# Designing a minibinder against DnrC

The target is the aklanonic acid methyltransferase DnrC from Bacillota, possibly a single domain of it.

Target sequence: MAHKFNPGNKRKLDDQWRRQNLPPKPTLEKLGLNSDDTLADVGCGIGYFTIPAAEVIKSPNKVFALDTSEEMLAEVEKRADDAGISNIVLIKTEEYGLKLPDQAVSFVLLVNVLHEIDNQEGFLGEVYRILKTDGKIALIDWEKKATEMGPPLDHRISSQDAQGLLQTASFELLKEMSFAETFYGLVAIKK

Starting 90-residue minibinder: MAEEEIRKFVERAEKFLEEALKNGSTNFRREFFELYDEAYEKFFRKTRRSPSPEGERLREEAFEAFIKLLTVMQLLNREFRRRRRERERQ

Structure prediction before any mutation:
């Protein structure tokens, strides 16, 4: 498993800095999430975007919270309960096995995950598989520049390289954006 | 017959839920993950798409039925959490 968790960092994942730099609902709106989407939040962590996305998406459609960590999914469950949310489905996955059938969702959210993946092409191939035709992937990751916070610079993937990976995985880029000069956002479609 | 296998699986999952509820478990999340993984491997996972429309429709129906099951499991966990909180406040 290439992804590593520090249990002491759960509260930091939802701290004031993140809410200023990636405000949940405005970010999802800018990425183009619609109320009639069915979403997979891949590498959902504590549910920072999972919970707000579940508020946008209307019944009978679901938000699939996908993570390799049972501890993270337990936190999503708790937060969903506290918020009175019932349209989140928790699935424990493997890094390269997302455990959804072909063409199960219309929207995939990938936030701060791609830089942690060793076989990025294989991973994006799995994302492509679970997306419907005309479905979208929305990718957010750290700009490849020196910052006080975030992963080491040499672990980061530039926006340009991420666009190349999406194109190699047969996605067509629709939008490119920036969040607080710290993150880039890319939205691409499965044709 | 795949429809019969799906029905038998659903009945097994319902019985699992009844046993978990009777035992008063407040954390059977791992069992839910394992049940889903089994269903995925048996019914939804295909490395190749079904060549027939009937086979594809059956896979879609199985997936929809299983998502309903997972939704019920999550609601039961919520109810167990609510009841435990009420007991702790007495």
């Amino acid at each position: 498993m290439a992804h590593k968790f520090n249990p002491g960092n759960k509260r930091k994942l939802d701290d004031q800095w993140r809410r200023q730099n990636l405000p949940p609902k405005p970010t999802l709106e800018k990425l183009g999430l619609n109320s009639d989407d069915t979403l997979a939040d891949v590498g959902c962590g504590i549910g920072y975007f999972t919970i707000p996305a579940a508020e946008v998406i209307k019944s009978p459609n679901k938000v699939f919270a996908l993570d390799t960590s049972e501890e993270m999914l337990a936190e999503v469950e708790k937060r969903a309960d506290d918020a009175g949310i019932s349209n989140i489905v928790l699935i424990k996955t493997e890094e390269y096995g997302l455990k959804l059938p072909d063409q199960a969702v219309s929207f995939v959210l990938l936030v701060n995950v791609l830089h942690e993946i060793d076989n990025q092409e294989g991973f994006l191939g799995e994302v492509y598989r679970i997306l419907k035709t005309d479905g979208k992937i929305a990718l957010i990751d750290w700009e490849k520049k020196a910052t006080e916070m975030g992963p080491p610079l040499d672990h980061r993937i530039s926006s340009q390289d991420a666009q190349g990976l999406l194109q190699t995985a047969s996605f067509e880029l629709l939008k490119e954006m920036s969040f607080a000069e710290t993150f880039y956002g890319l939205v691409a479609i499965k044709k | 017959m795949a429809e019969e296998e799906i029905r038998k699986f659903v009945e097994r999952a319902e019985k699992f839920l009844e046993e978990a509820l009777k035992n008063g478990s407040t954390n059977f999340r791992r069992e839910f993950f394992e049940l889903y993984d089994e269903a995925y491997e048996k019914f939804f996972r295909k490395t190749r798409r079904s060549p027939s429309p009937e086979g594809e429709r059956l896979r879609e129906e199985a997936f929809e039925a299983f998502i309903k099951l997972l939704t019920v499991m999550q609601l039961l966990n919520r109810e167990f959490r609510r009841r435990r909180r009420e007991r702790e406040r007495q």

The site on the target spans a helix carrying E70, L73, E77 and D81, strands carrying K62, F64 and I88 to K92, and a loop from K99 to D102. The binder meets it with helices 2 and 3.

All structures and effects on binding described here are computed, not measured. Each variant is built on the best design so far, called the reference, and compared with it. Changes always refer to binder residues.

## The contact helices and adjoining loops

In terms of predicted binding, Y36→L + R49→E + M73→Y is a large step backward from the reference, here the starting design. Binder Y36 lies against target I91 and K99 and hydrogen-bonds to the K99 backbone, which a leucine side chain cannot do. The other two positions have no stable contacts to lose, but the variant cannot be placed reliably, so the cause is uncertain.

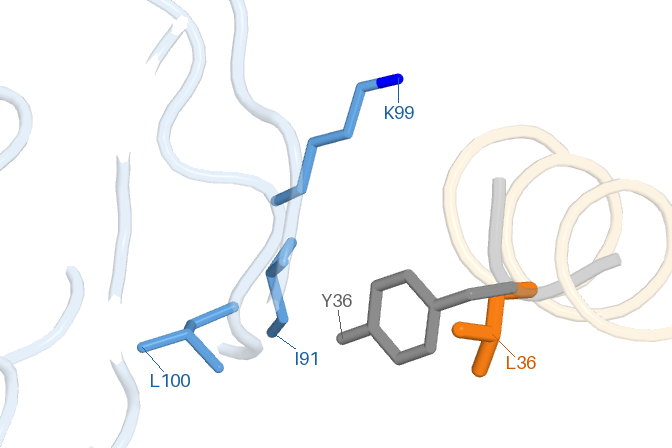
Y36→L beside target I91, K99 and L100, with the old side chain gray, the new one orange and target residues blue. Here and below, any dashes link polar atoms that lie close in one sampled model; the discussion ignores those that don't recur across predictions.

With D37→E + R78→L + R81→P, binding is expected to decrease sharply. The original residues form salt bridges: D37 with target K99, R78 with target D81, and R81 with target E77 and D81. No dependable pose emerges, but removing two positive charges and putting proline in a helix are both plausible causes.

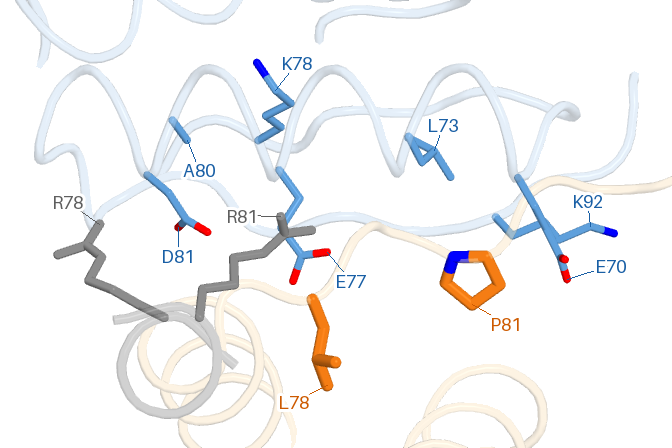
R78→L + R81→P, laid onto the earlier design's pose, near target E77, K78 and D81.

Given S25→D + A39→F, predicted binding rises, and this variant becomes the reference. Neither position holds a steady contact before or after, so any effect is probably indirect. Elsewhere, binder Y40 gains a hydrogen bond to target R129, and some packing shifts.

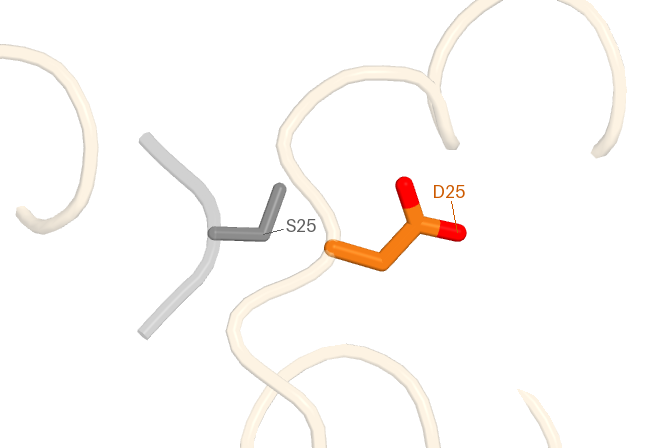
S25→D, with no target residue close enough to be drawn.

## Along the target strand

With L70→N in place, the binder is predicted to outbind the reference, and the change is kept. Leucine packs against target V89 and I91. Asparagine retains the V89 contact and hydrogen-bonds to the backbone of target L90, a partner that binder Q74 gives up. An exposed strand edge offers backbone groups for pairing, which may explain why a short amide suits this spot.

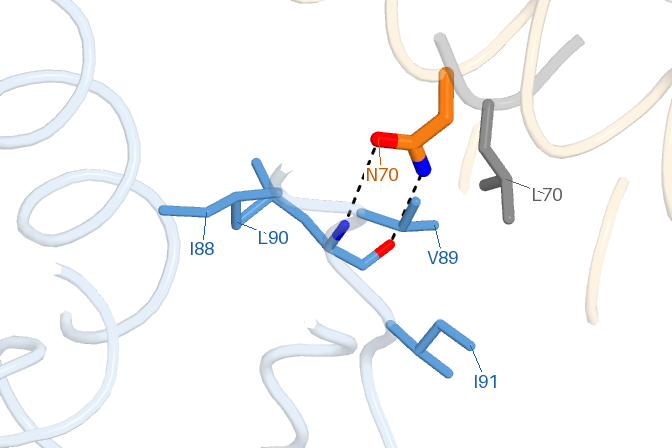
L70→N beside target I88, V89, L90 and I91.

For modelled binding, F66→Y is neither a gain nor a loss, so the reference stands. Phenylalanine rests on target I91, whereas tyrosine only grazes target V89 and L90. The added hydroxyl appears to buy nothing.

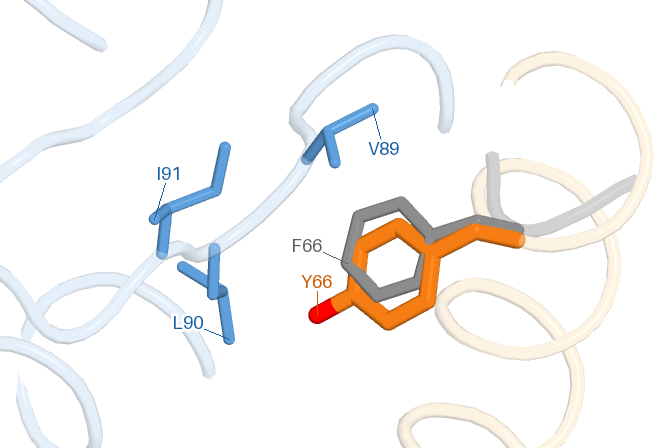
F66→Y near target V89, L90 and I91.

Once F33→W + Q74→L is introduced, binding is expected to fall far below the reference. Tryptophan keeps the contacts with target E70, L73 and K92 but loses L90. Leucine packs much as Q74 does, yet cannot reproduce its hydrogen bond to the backbone of target I88. Either change could be responsible.

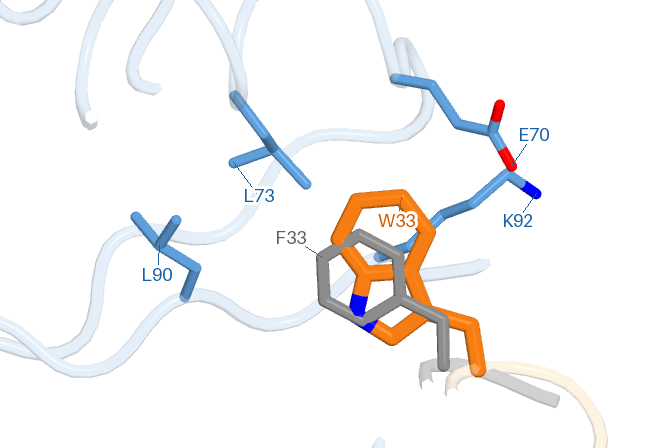
F33→W among target E70, L73, L90 and K92.

## The charged flanks and the target helix

Given Y40→M + R81→L, computed binding drops steeply. Binder Y40 packs against target K99 and L100 and hydrogen-bonds to target R129, while binder R81 pairs with target D81. The model finds no convincing arrangement for this variant, perhaps because neither replacement can supply those polar interactions.

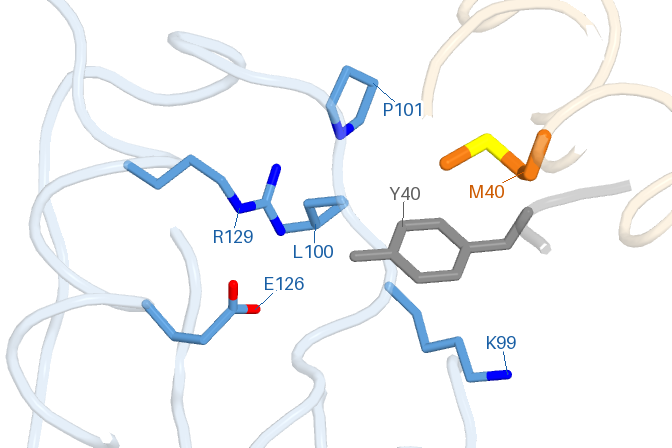
Y40→M near target K99, L100 and R129.

With D37→E + M73→R, the binder is predicted to underperform the reference by a wide margin. Glutamate preserves the salt bridge to target K99 but comes close to the like charge of target E94. Arginine gains a salt bridge to target E77, which methionine only brushes, while binder Y40 loses its bond to target R129. An extra ion pair need not improve the whole interface.

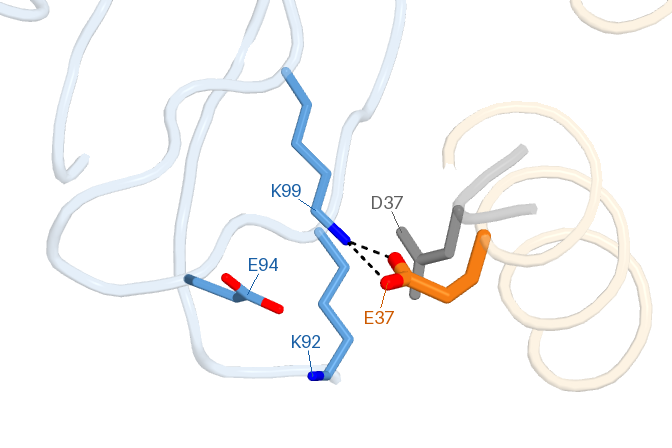
D37→E near target K92, E94 and K99.

In predicted binding, R29→D + R49→K + Q74→V is a step backward. Position 29 loses its packing on target A74 and its salt bridge to target E77. Valine still touches target E77 but gives up L90 and the bond to the I88 backbone. Position 49 stays out of contact, so the other two changes are the likelier causes.

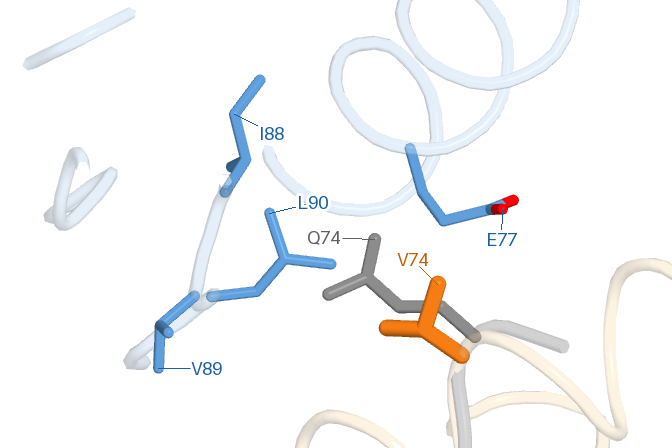
Q74→V beside target E77, I88, V89 and L90.

For F33→M + Q74→M, binding is expected to decrease greatly. M33 reaches target L73 and L90 but no longer E70 or K92, suggesting that a flexible chain covers this patch less well than a ring. M74 makes only glancing contacts and lacks the backbone hydrogen bond.

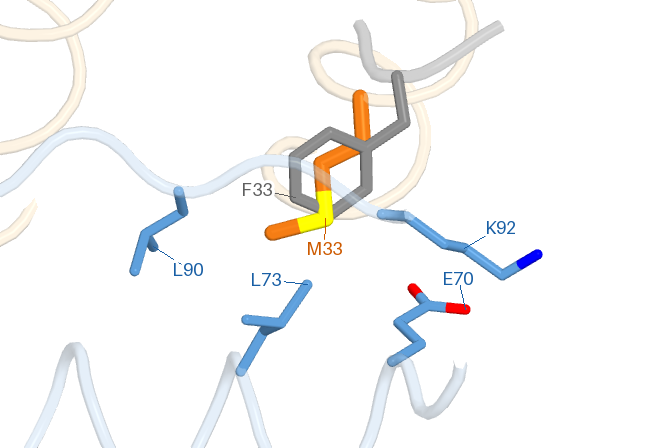
F33→M among target E70, L73, L90 and K92.

Given R7→K + F33→Y + N77→M, modelled binding rises, and all three changes are carried forward. Tyrosine keeps a ring against target E70, L73 and K92, though it loses L90. Methionine trades a hydrogen bond to target E77 for packing on both A74 and E77, and binder R29 switches its salt bridge from target E77 to E70. Position 7 makes no stable contact. Better coverage of the target helix may help, but no change is isolated.

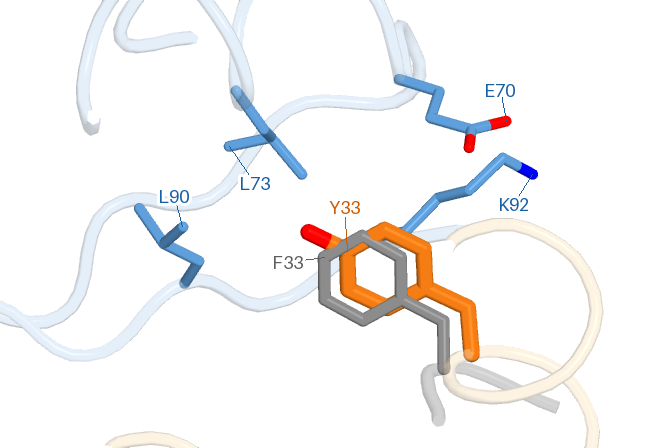
F33→Y among target E70, L73, L90 and K92.

## Across the strands and the proline loop

With F44→L in place, the binder is predicted to match the reference, which is retained. Phenylalanine packs on target P101, while the smaller leucine hardly reaches it, and binder R48 loses a salt bridge to target D102. These contacts seem to contribute little.

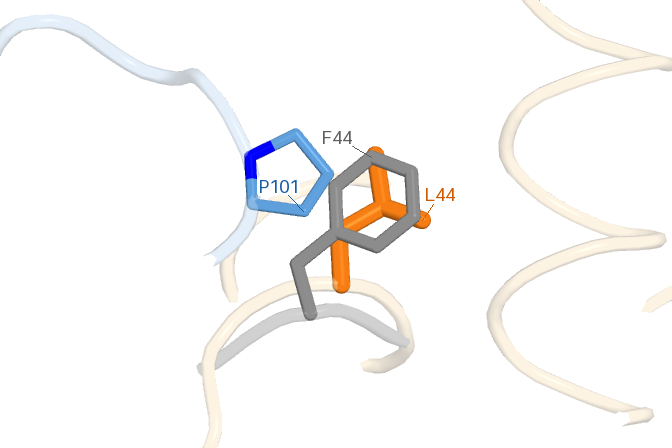
F44→L beside target P101.

In terms of computed binding, F66→L + I67→V + Q74→M is a major step backward. Position 66 loses target V89 and I91, and the shorter valine only skims target F64 and V89. Methionine retains packing on target E77 and L90 without the bond to I88. Thinner hydrophobic coverage and the missing bond may both count.

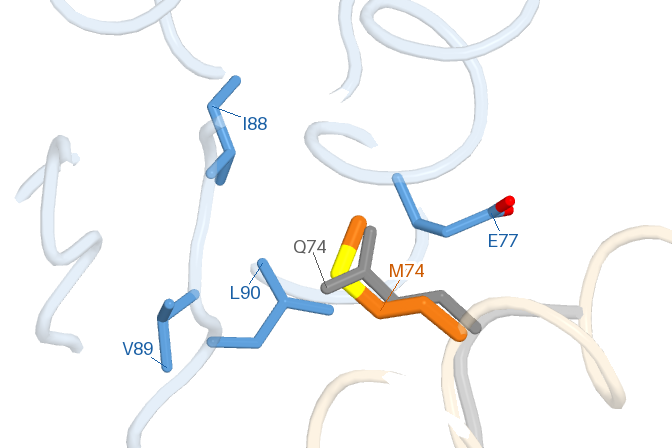
Q74→M beside target E77, I88, V89 and L90.

Once R45→E + N70→L + M73→F + Q90→R is made, binding is expected to decline sharply. Leucine regains target I91 but surrenders the hydrogen bond to the L90 backbone, consistent with the earlier preference for asparagine. Phenylalanine loses methionine's packing on target L90. Binder positions 45 and 90 remain without steady contacts.

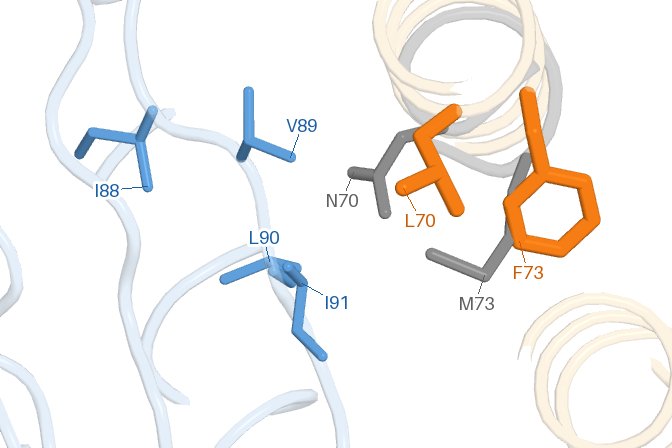
N70→L + M73→F near target I88, V89, L90 and I91.

Given Q74→H + R81→Q, predicted binding drops markedly. Histidine hydrogen-bonds to target E77 instead of the I88 backbone, so polarity alone does not appear to reproduce glutamine's role. Neutral Q81 also forfeits arginine's salt bridges to target E77 and D81.

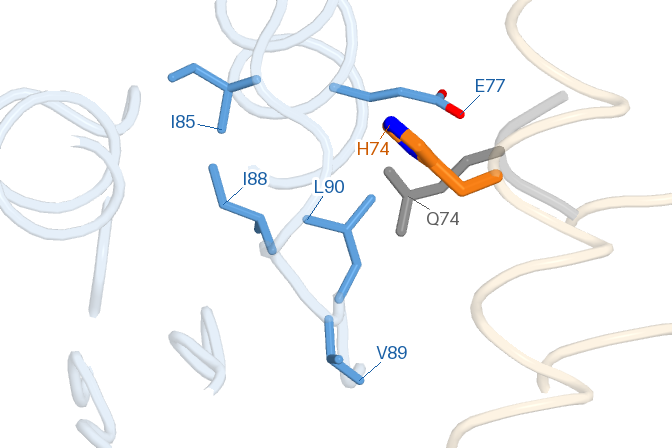
Q74→H near target E77, I85, I88 and L90.

With E31→K + K46→R + P51→K + F63→M, the binder is predicted to outbind the reference and replaces it. Methionine keeps target F64 and P101 but loses L100 and A104. K51 just reaches target D102, and positions 31 and 46 make no lasting contact. Binder Y36 and I67 gain packing on target I91 and K62, respectively. Added positive charge may suit this acid-rich site, but the contacts do not clearly explain the gain.

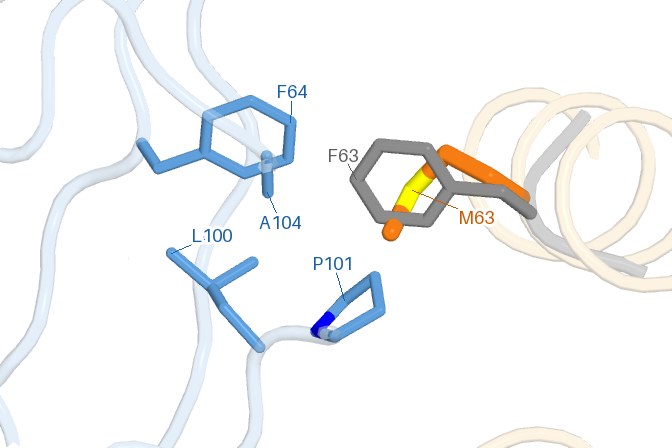
F63→M among target F64, L100, P101 and A104.

For modelled binding, T71→E + R82→K is neither a gain nor a loss, and the reference is unchanged. Glutamate forms a salt bridge to target K62 where threonine has no stable contact, and position 82 stays unengaged. The new pair may barely repay the cost of shedding water.

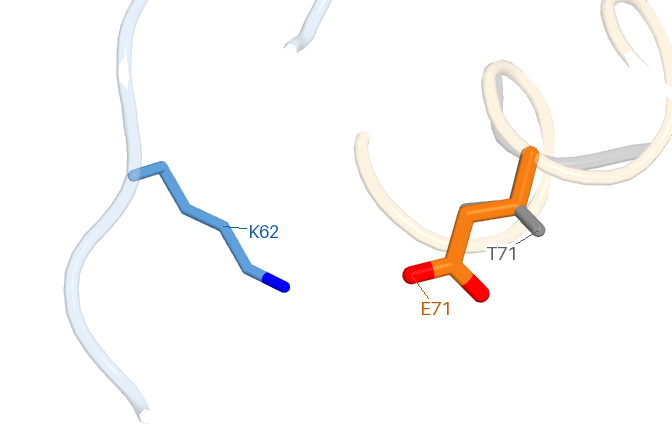
T71→E beside target K62.

## What the target wants from a binder

The best design carries R7→K + S25→D + E31→K + F33→Y + A39→F + K46→R + P51→K + F63→M + L70→N + N77→M. It has a confidently modelled interface and is predicted to bind far better than the start.

Final sequence: MAEEEIKKFVERAEKFLEEALKNGDTNFRRKFYELYDEFYEKFFRRTRRSKSPEGERLREEAMEAFIKLNTVMQLLMREFRRRRRERERQ

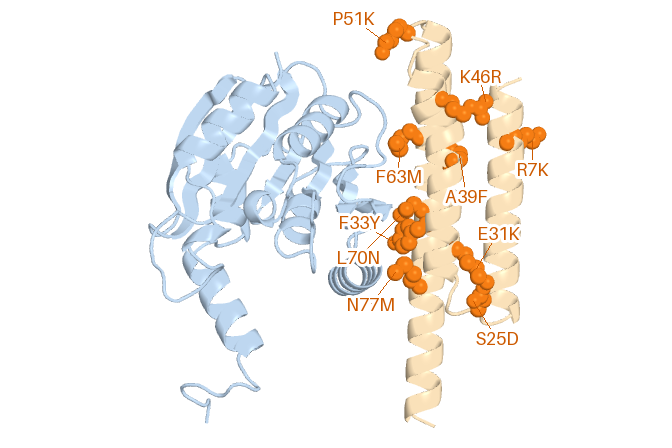
The final complex, with the target pale blue, the binder pale orange and side chains that differ from the start as orange spheres.

Along the target strand, the predictions favor amides that bond to backbone: binder N70 to target L90, and binder Q74 to target I88. The evidence is most direct for N70. Every variant replacing Q74 fares worse, although each includes other changes.

Around these bonds, they favor hydrophobic coverage. Binder M63, an aromatic ring at 66 and I67 cover the target strands, M73 rests on target L90, and Y33 and M77 lie against the target helix. Binder Y36 and Y40 combine packing with hydrogen bonds around target K99 and R129.

At the flanks, the favored designs keep binder R29, R78 and R81 facing target E70, E77 and D81, and the short D37 facing target K99. Leucine at 44, tyrosine at 66 and glutamate at 71 appear tolerated without benefit.

The predictions argue against replacing either amide with a hydrophobic residue. More tentatively, since these changes come in groups, they disfavor removing the rings at 33, 36 or 40, removing the charge at 81, lengthening D37, shrinking 66 and 67 together, or putting an aromatic ring or arginine at 73.